Scientist: The target is the carrier domain of fusarin C synthetase from Gibberella fujikuroi: KPLTETQERLKLGWLKALPFIDAAIGPDTDFFSAGGNSLRIVSLREYITREFGVTVSVFDLFQASTLGEMAAKIDGST

The starting antibody Fv, numbered sequentially along each of its heavy and light chains, is: VH: QVQLVQSGAEVKKPGASVKVSCKASGYTFTNYDMHWVRQAPGQGLEWMGYIIPGQGFTNYHQNFKDRVTMTRDTSISTAYMELSRLRSDDTAVYYCARFGSLETYEAAEAPWGQGTTVTVSS VL: DIVMSQSPSSLSASVGDRVTITCKSSQSLYDSFYNKNFLAWYQQKPGKSPKLLIYWASTRESGVPDRFSGSGSGTDFTLTISSLQPEDFATYYCQQDYKGLTFGQGTKLEIK

Structure prediction before any mutation:
Amino acid sequence: KPLTETQERLKLGWLKALPFIDAAIGPDTDFFSAGGNSLRIVSLREYITREFGVTVSVFDLFQASTLGEMAAKIDGST
Amino acid sequence: QVQLVQSGAEVKKPGASVKVSCKASGYTFTNYDMHWVRQAPGQGLEWMGYIIPGQGFTNYHQNFKDRVTMTRDTSISTAYMELSRLRSDDTAVYYCARFGSLETYEAAEAPWGQGTTVTVSS
Amino acid sequence: DIVMSQSPSSLSASVGDRVTITCKSSQSLYDSFYNKNFLAWYQQKPGKSPKLLIYWASTRESGVPDRFSGSGSGTDFTLTISSLQPEDFATYYCQQDYKGLTFGQGTKLEIK
């Protein structure tokens, strides 16, 4: 199942925030189950701000913590 | 001032469960992960896992994941750790703590609770 | 788990001595996004909770005397106490939070 363009670009940010990850990242992958934490979600937020030019809160990312959910949040902010 | 205050000492028999509380004050409880660490008498520090209080997501160390449950009540800024099927080698001081690289969360502090002694004896 | 190995396990020293404690991790703790090593040092006195001394390998926590310093990168890290004071006799732990969280086994510093 191919990732959307937003999901592909977001996945690059996930790989930077989770440099130890060795599992496949798909739309249903949860950031925290993959090894994320509050520090790494902040680094991901900085990536999202830079890459997509949108403002999302850390709270929003906690609530939308799968790749697909985060991508939808980003798309909704543009 | 940032503070973590834990519940009092517990004495348990093997096979029982214990639930330790950790009340946070002086900071926004939902902005930081809450970790649990234990220390058996004369031994080093052993990380058990953490909870993300805002979402409620937990990540447990493999040694505990079948027996530990971490929860929280955000309305009273309190985290809980419950360890089930206790055995004598679970005798330890249990701590709650915030860890990690602190710069991005604007906290200069890494508070630890005062510790909760849990004694498991037959 | 990332294994954290401290050396020595214990040592005896006198007030005024320079003390060095080392910590080796089983894999690199360097994170390129933060440009930091995810390594911390803690001090623990008997009956007390651990206290953070150093984070990101070399950054001293607020209120920690400047005789405490941390150095190293990647897998090899050192805590140095430049002139030991009576209050520094304690057990010291290194800790990584690069992947999960792991403590070293501790180094007990005793008065000679």

Colleague: Every structure and binding outcome here is a computational prediction, not an assay result.

Scientist: What happens with histidine in place of light Phe33, which rests against target Ser43 and Glu46?

Colleague: It underperforms in silico, so the starting design remains the reference, our best so far. The histidine cannot be placed reliably, though its more polar ring may suit this helix surface less well.

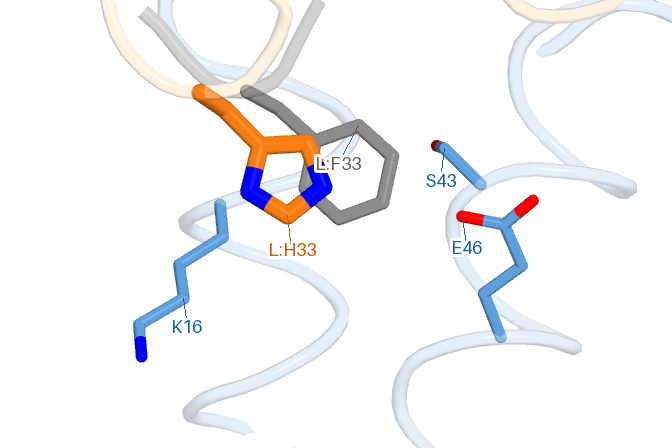
Light Phe33 (gray) and its histidine replacement (orange), overlaid on the earlier pose, with target Lys16, Ser43 and Glu46 (blue). Here and below, any dashes link polar atoms that lie close in one sampled model; the text counts only contacts that most of the models share.

Scientist: Heavy Asp33 touches target Ser38 and hydrogen-bonds to it. How does serine in its place fare?

Colleague: That variant underperforms badly in silico. Its pose is uncertain, but serine may lack the reach and charge to hold Ser38 as a carboxylate does.

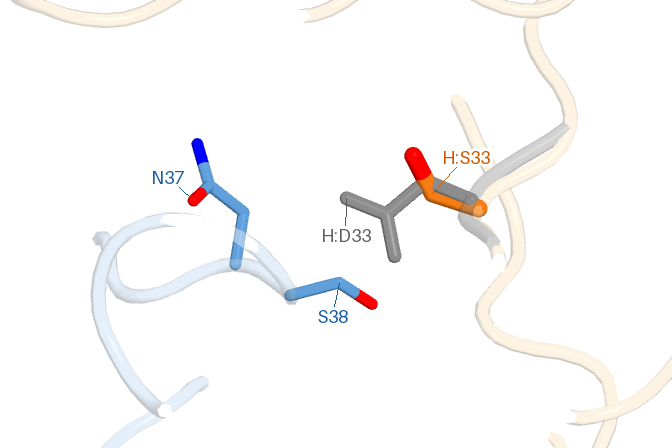
Serine in place of heavy Asp33, overlaid on the earlier pose, with target Asn37 and Ser38.

Scientist: And leucine in place of heavy Ile52, which lies against target Phe32 and Phe62?

Colleague: In silico it underperforms by a wide margin. No dependable pose explains why, although the two side chains differ only in branching, which suggests that shape matters against these rings.

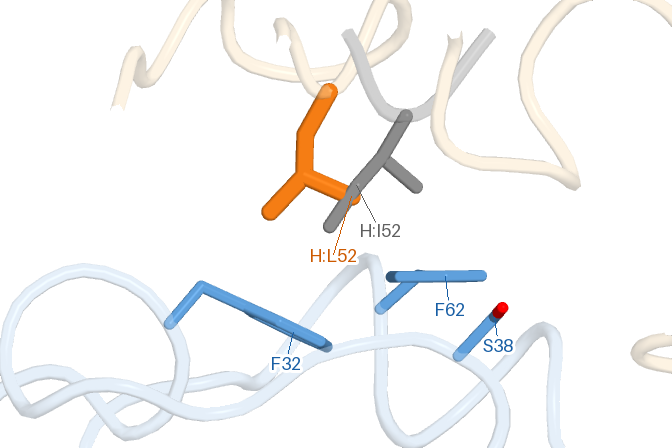
Leucine in place of heavy Ile52, with target Phe32, Ser38 and Phe62.

Scientist: Heavy Gln55 contacts the same two rings and hydrogen-bonds to target Ser65. What about tyrosine in its place?

Colleague: It outperforms in silico and becomes the reference. Tyrosine gives up the contacts with target Ser65 and Phe32 and lies against Phe59 and Phe62. Aromatic packing on that helix is probably worth more than the polar bond.

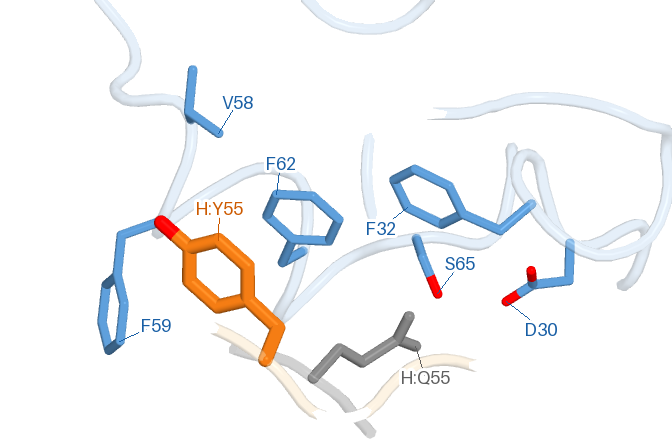
Tyrosine in place of heavy Gln55, with target Phe32, Phe59, Phe62 and Ser65.

Scientist: Next comes isoleucine in place of each of light Tyr34, Tyr98 and Lys99. What do those residues touch?

Colleague: Light Tyr34 contacts target Leu39 and hydrogen-bonds to its backbone. Light Tyr98 meets target Pro19 and Phe20 while its own backbone bonds to Arg40, and light Lys99 also meets Phe20. The variant underperforms severely in silico and has no trustworthy pose, so the loss cannot be traced to any one mutation.

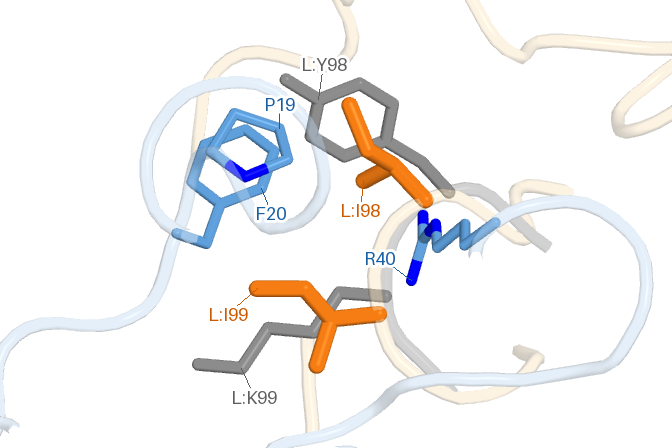
Isoleucines in place of light Tyr98 and Lys99, with target Pro19, Phe20 and Arg40.

Scientist: What about asparagine in place of heavy Phe57, isoleucine in place of heavy Tyr105 and lysine in place of heavy Ala108?

Colleague: In the reference, only Phe57 of these has a steady partner, target Phe32. The combination outperforms in silico, and all three mutations carry forward. Heavy Asn57 keeps that contact and hydrogen-bonds to the backbone of target Phe62, while the other two make no lasting contact. Nearby, heavy Tyr55 reaches target Gln63, and heavy Asn59 bonds to the backbone of target Ser33. The added bonds may help, but no mutation is isolated.

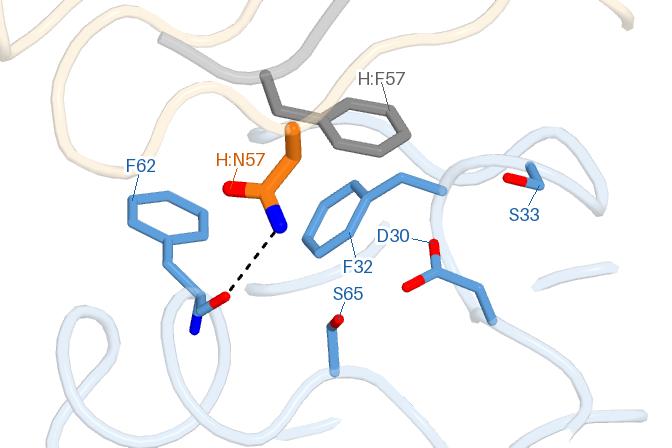
Asparagine in place of heavy Phe57, with target Phe32, Ser33 and Phe62.

Scientist: Heavy Asp33 now hydrogen-bonds to both the side chain and backbone of target Ser38. What does glutamate in its place do?

Colleague: Glutamate outperforms in silico, giving a new reference. It makes the same bonds, while heavy Asn31 gains contact with target Phe59 and heavy Ile52 loses contact with target Asn37. The longer side chain may let the carboxylate reach Ser38 more comfortably.

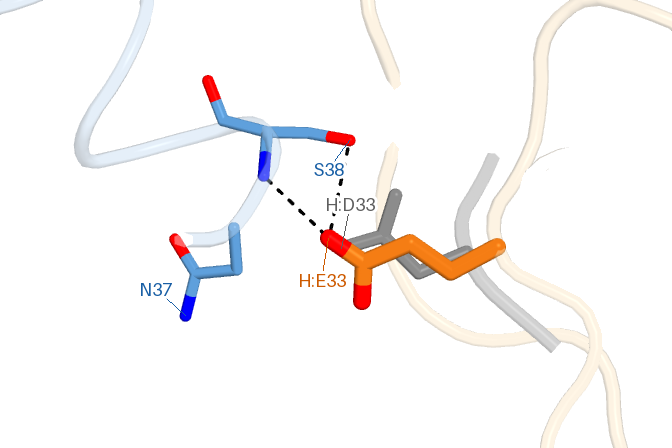
Glutamate in place of heavy Asp33, with target Asn37 and Ser38.

Scientist: And phenylalanine in place of light Tyr34, which touches target Leu39 and bonds to its backbone?

Colleague: The two are about level in silico, so tyrosine stays. Phenylalanine loses the bond but contacts target Leu39 and Ser43, suggesting that the ring matters more than the hydroxyl.

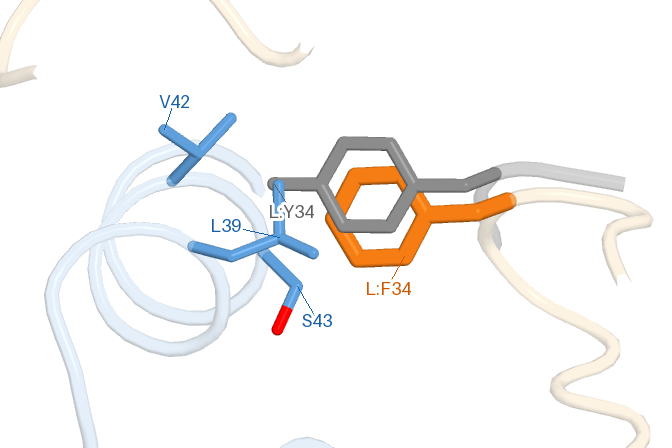
Phenylalanine in place of light Tyr34, with target Leu39, Val42 and Ser43.

Scientist: In this reference, heavy Asn59 hydrogen-bonds to the backbone of target Phe32. How about isoleucine in its place?

Colleague: It underperforms sharply in silico. Isoleucine touches Phe32, but its side chain cannot hydrogen-bond, which probably leaves that backbone group without a partner.

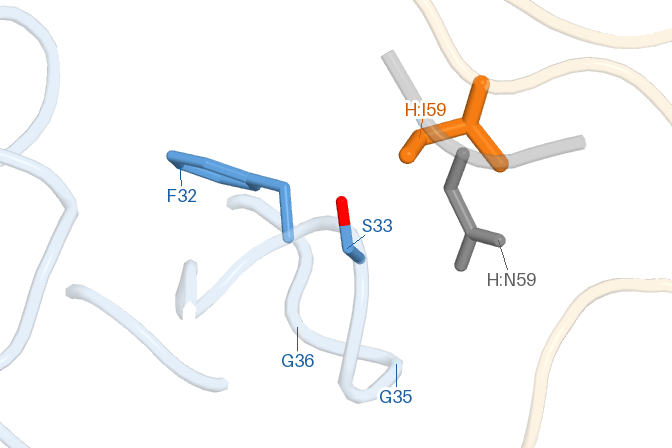
Isoleucine in place of heavy Asn59, with target Phe32, Ser33, Gly35 and Gly36.

Scientist: Suppose the heavy chain has phenylalanine in place of Asn31, valine in place of Tyr55 and leucine in place of Asn57?

Colleague: Beforehand, Asn31 touches target Phe59, Tyr55 meets target Phe62 and Gln63, and Asn57 contacts target Phe32 and Phe62, bonding to the latter's backbone. In silico, the variant greatly underperforms. The new phenylalanine finds no stable partner, valine touches Phe59 and Phe62, and leucine keeps only Phe32. Losing the backbone bond and the tyrosine ring could both contribute.

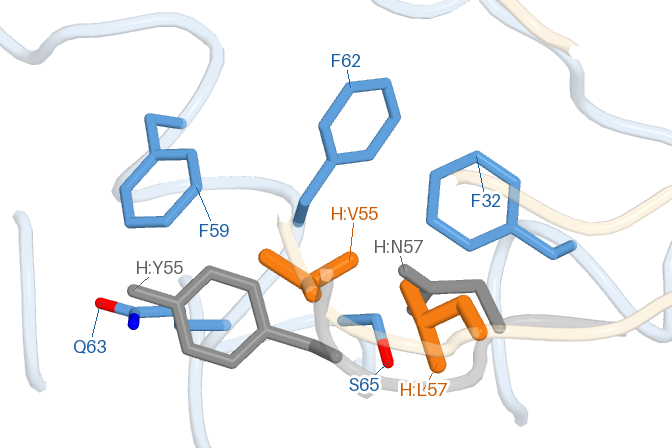
Valine in place of heavy Tyr55 and leucine in place of heavy Asn57, with target Phe32, Phe59, Phe62 and Gln63.

Scientist: What of aspartate in place of heavy Asn59, the partner of target Phe32's backbone?

Colleague: It underperforms the reference in silico. Aspartate touches Phe32 without the bond. It resembles asparagine in shape but lacks the amide hydrogens, so this position probably needs a donor.

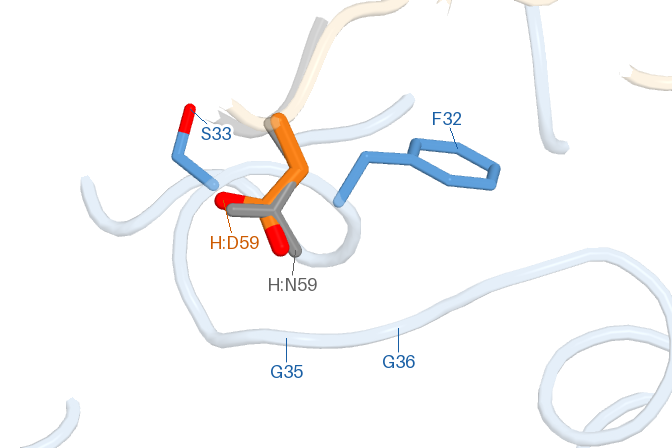
Aspartate in place of heavy Asn59, with target Phe32, Ser33, Gly35 and Gly36.

Scientist: How about valine in place of heavy Ile105, serine in place of light Asp31 and proline in place of light Phe38?

Colleague: Ile105 and Phe38 both lean on target Leu39 in this reference, and Asp31 forms a salt bridge with target Arg40. Together the mutations underperform by a long way in silico. Valine meets target Val42 instead, serine has no steady partner, and proline only grazes Leu39. Light Trp56 picks up Leu39 and the backbone of light Asp97 bonds to target Asn37, apparently too little to offset the lost salt bridge and packing.

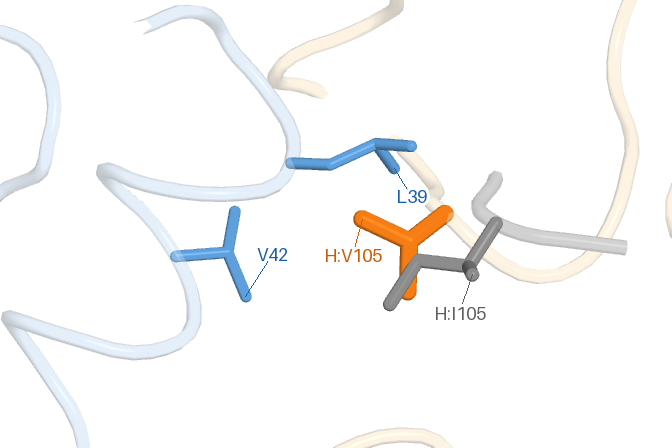
Valine in place of heavy Ile105, with target Leu39 and Val42.

Scientist: And methionine in place of heavy Asn59, glutamate in place of heavy Leu102 and isoleucine in place of light Tyr34?

Colleague: Asn59 and Tyr34 bond to the target backbone at Phe32 and Leu39 respectively, and Leu102 nestles against target Ser38, Phe59 and Phe62. This variant underperforms heavily in silico, and its pose shifts. Methionine just brushes target Phe32 and Gly35, glutamate holds no contact, and isoleucine meets target Ser43. Heavy Tyr50, Tyr55 and Asn57 lose their packing against target Asn37, Phe62 and Phe32 respectively, while light Phe33 gains target Lys16 and Tyr47. A charge beside the aromatic patch is one plausible cause among several.

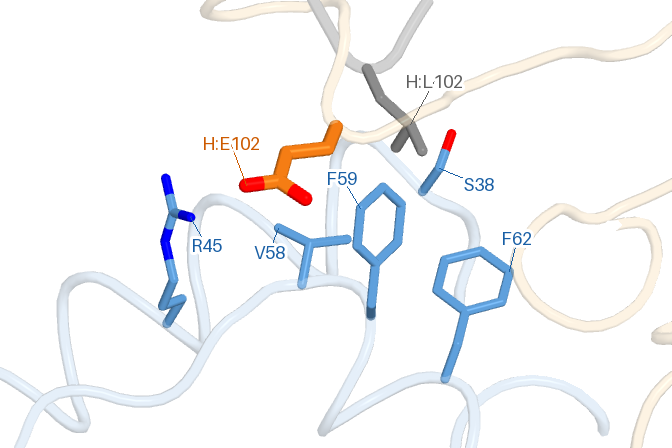
Glutamate in place of heavy Leu102, with target Ser38, Phe59 and Phe62.

Scientist: Heavy Asn57 contacts target Phe32 and Phe62 and bonds to the Phe62 backbone. What happens with glutamine in its place?

Colleague: In silico, glutamine underperforms by a large margin. It retains only Phe32, and heavy Asn31 and Leu102 both lose target Phe59. The extra methylene probably carries the amide out of bonding position.

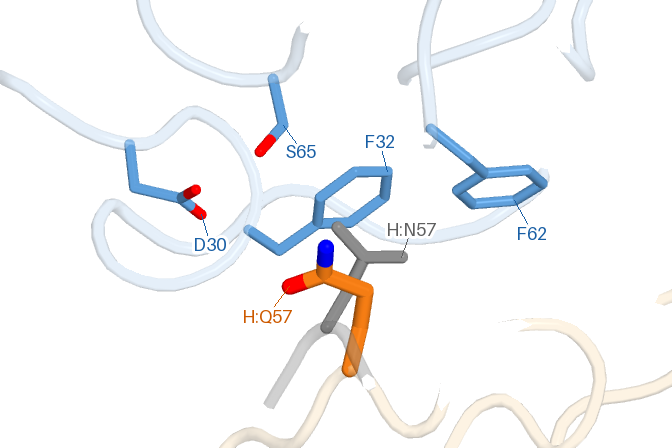
Glutamine in place of heavy Asn57, with target Asp30, Phe32, Phe62 and Ser65.

Scientist: What about phenylalanine in place of heavy Tyr55, which rests on target Phe62 and Gln63?

Colleague: It roughly matches the reference in silico, and tyrosine is kept. Phenylalanine preserves both contacts and adds target Phe59, so the hydroxyl appears dispensable.

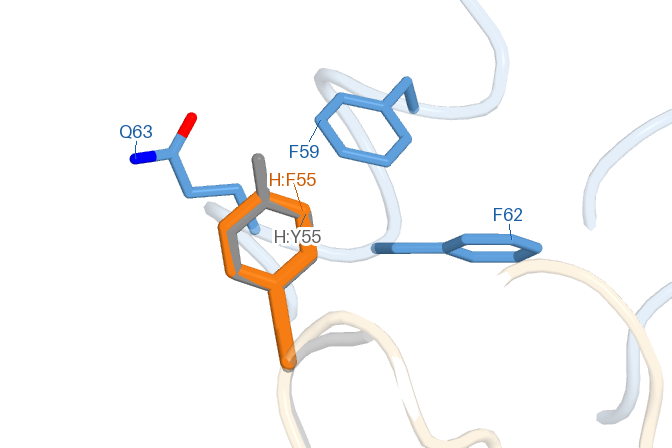
Phenylalanine in place of heavy Tyr55, with target Phe59, Phe62 and Gln63.

Scientist: Heavy Tyr50 hydrogen-bonds to the backbone of target Gly36 and lies against Asn37. How does lysine in its place fare?

Colleague: Lysine greatly underperforms in silico. The bond survives, but the Asn37 contact disappears, and heavy Asn31 loses target Phe59. A flexible, charged chain seems a poor substitute for the ring's surface.

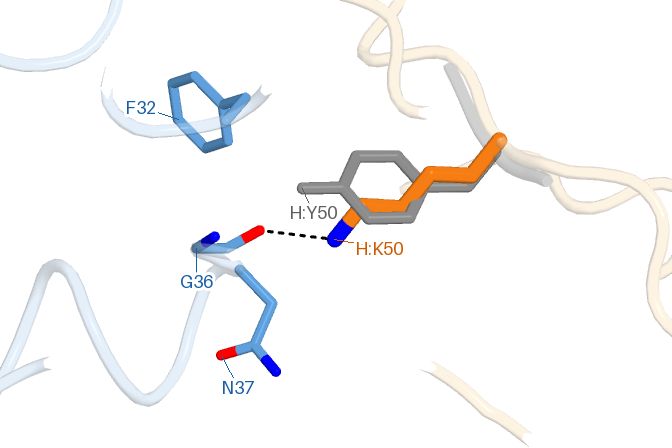
Lysine in place of heavy Tyr50, with target Phe32, Gly36 and Asn37.

Scientist: Which design is best overall?

Colleague: The one carrying heavy Glu33, Tyr55, Asn57, Ile105 and Lys108, with the light chain unchanged. It far outperforms the start in silico, and its interface is predicted with confidence. Its sequence is: VH: QVQLVQSGAEVKKPGASVKVSCKASGYTFTNYEMHWVRQAPGQGLEWMGYIIPGYGNTNYHQNFKDRVTMTRDTSISTAYMELSRLRSDDTAVYYCARFGSLETIEAKEAPWGQGTTVTVSS VL: DIVMSQSPSSLSASVGDRVTITCKSSQSLYDSFYNKNFLAWYQQKPGKSPKLLIYWASTRESGVPDRFSGSGSGTDFTLTISSLQPEDFATYYCQQDYKGLTFGQGTKLEIK

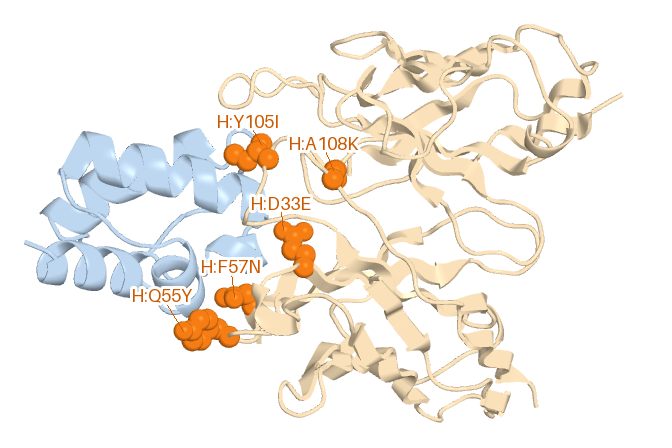
The whole final complex, with the target pale blue, the binder pale orange and side chains that differ from the start as orange spheres.

Scientist: So what does this target want from a binder?

Colleague: The predictions favor well-fitted hydrophobic cover for target Phe32, Phe59 and Phe62, supplied by heavy Ile52, heavy Leu102 and an aromatic ring at heavy 55. They also favor precisely placed polar groups: a carboxylate at heavy 33, preferably glutamate, for target Ser38, and asparagines at heavy 57 and 59 for the target backbone at Phe62 and Phe32. Heavy Tyr50 supplies both a bond and packing at target Gly36 and Asn37.

On the light chain, they favor phenylalanine at 33, against target Ser43 and Glu46, and tyrosine or phenylalanine at 34, against target Leu39. Light Asp31 pairs with target Arg40, light Phe38 and heavy Ile105 cover Leu39, and light Tyr98 and Lys99 cover target Phe20, though these, like heavy Leu102, are varied only in combination.

The predictions argue against dropping the carboxylate at heavy 33, the ring at heavy 50 or the donor at heavy 59, and possibly against a charge at heavy 102. They disfavor even leucine at heavy 52 and glutamine at heavy 57, so side-chain shape and length appear to matter as much as chemical class.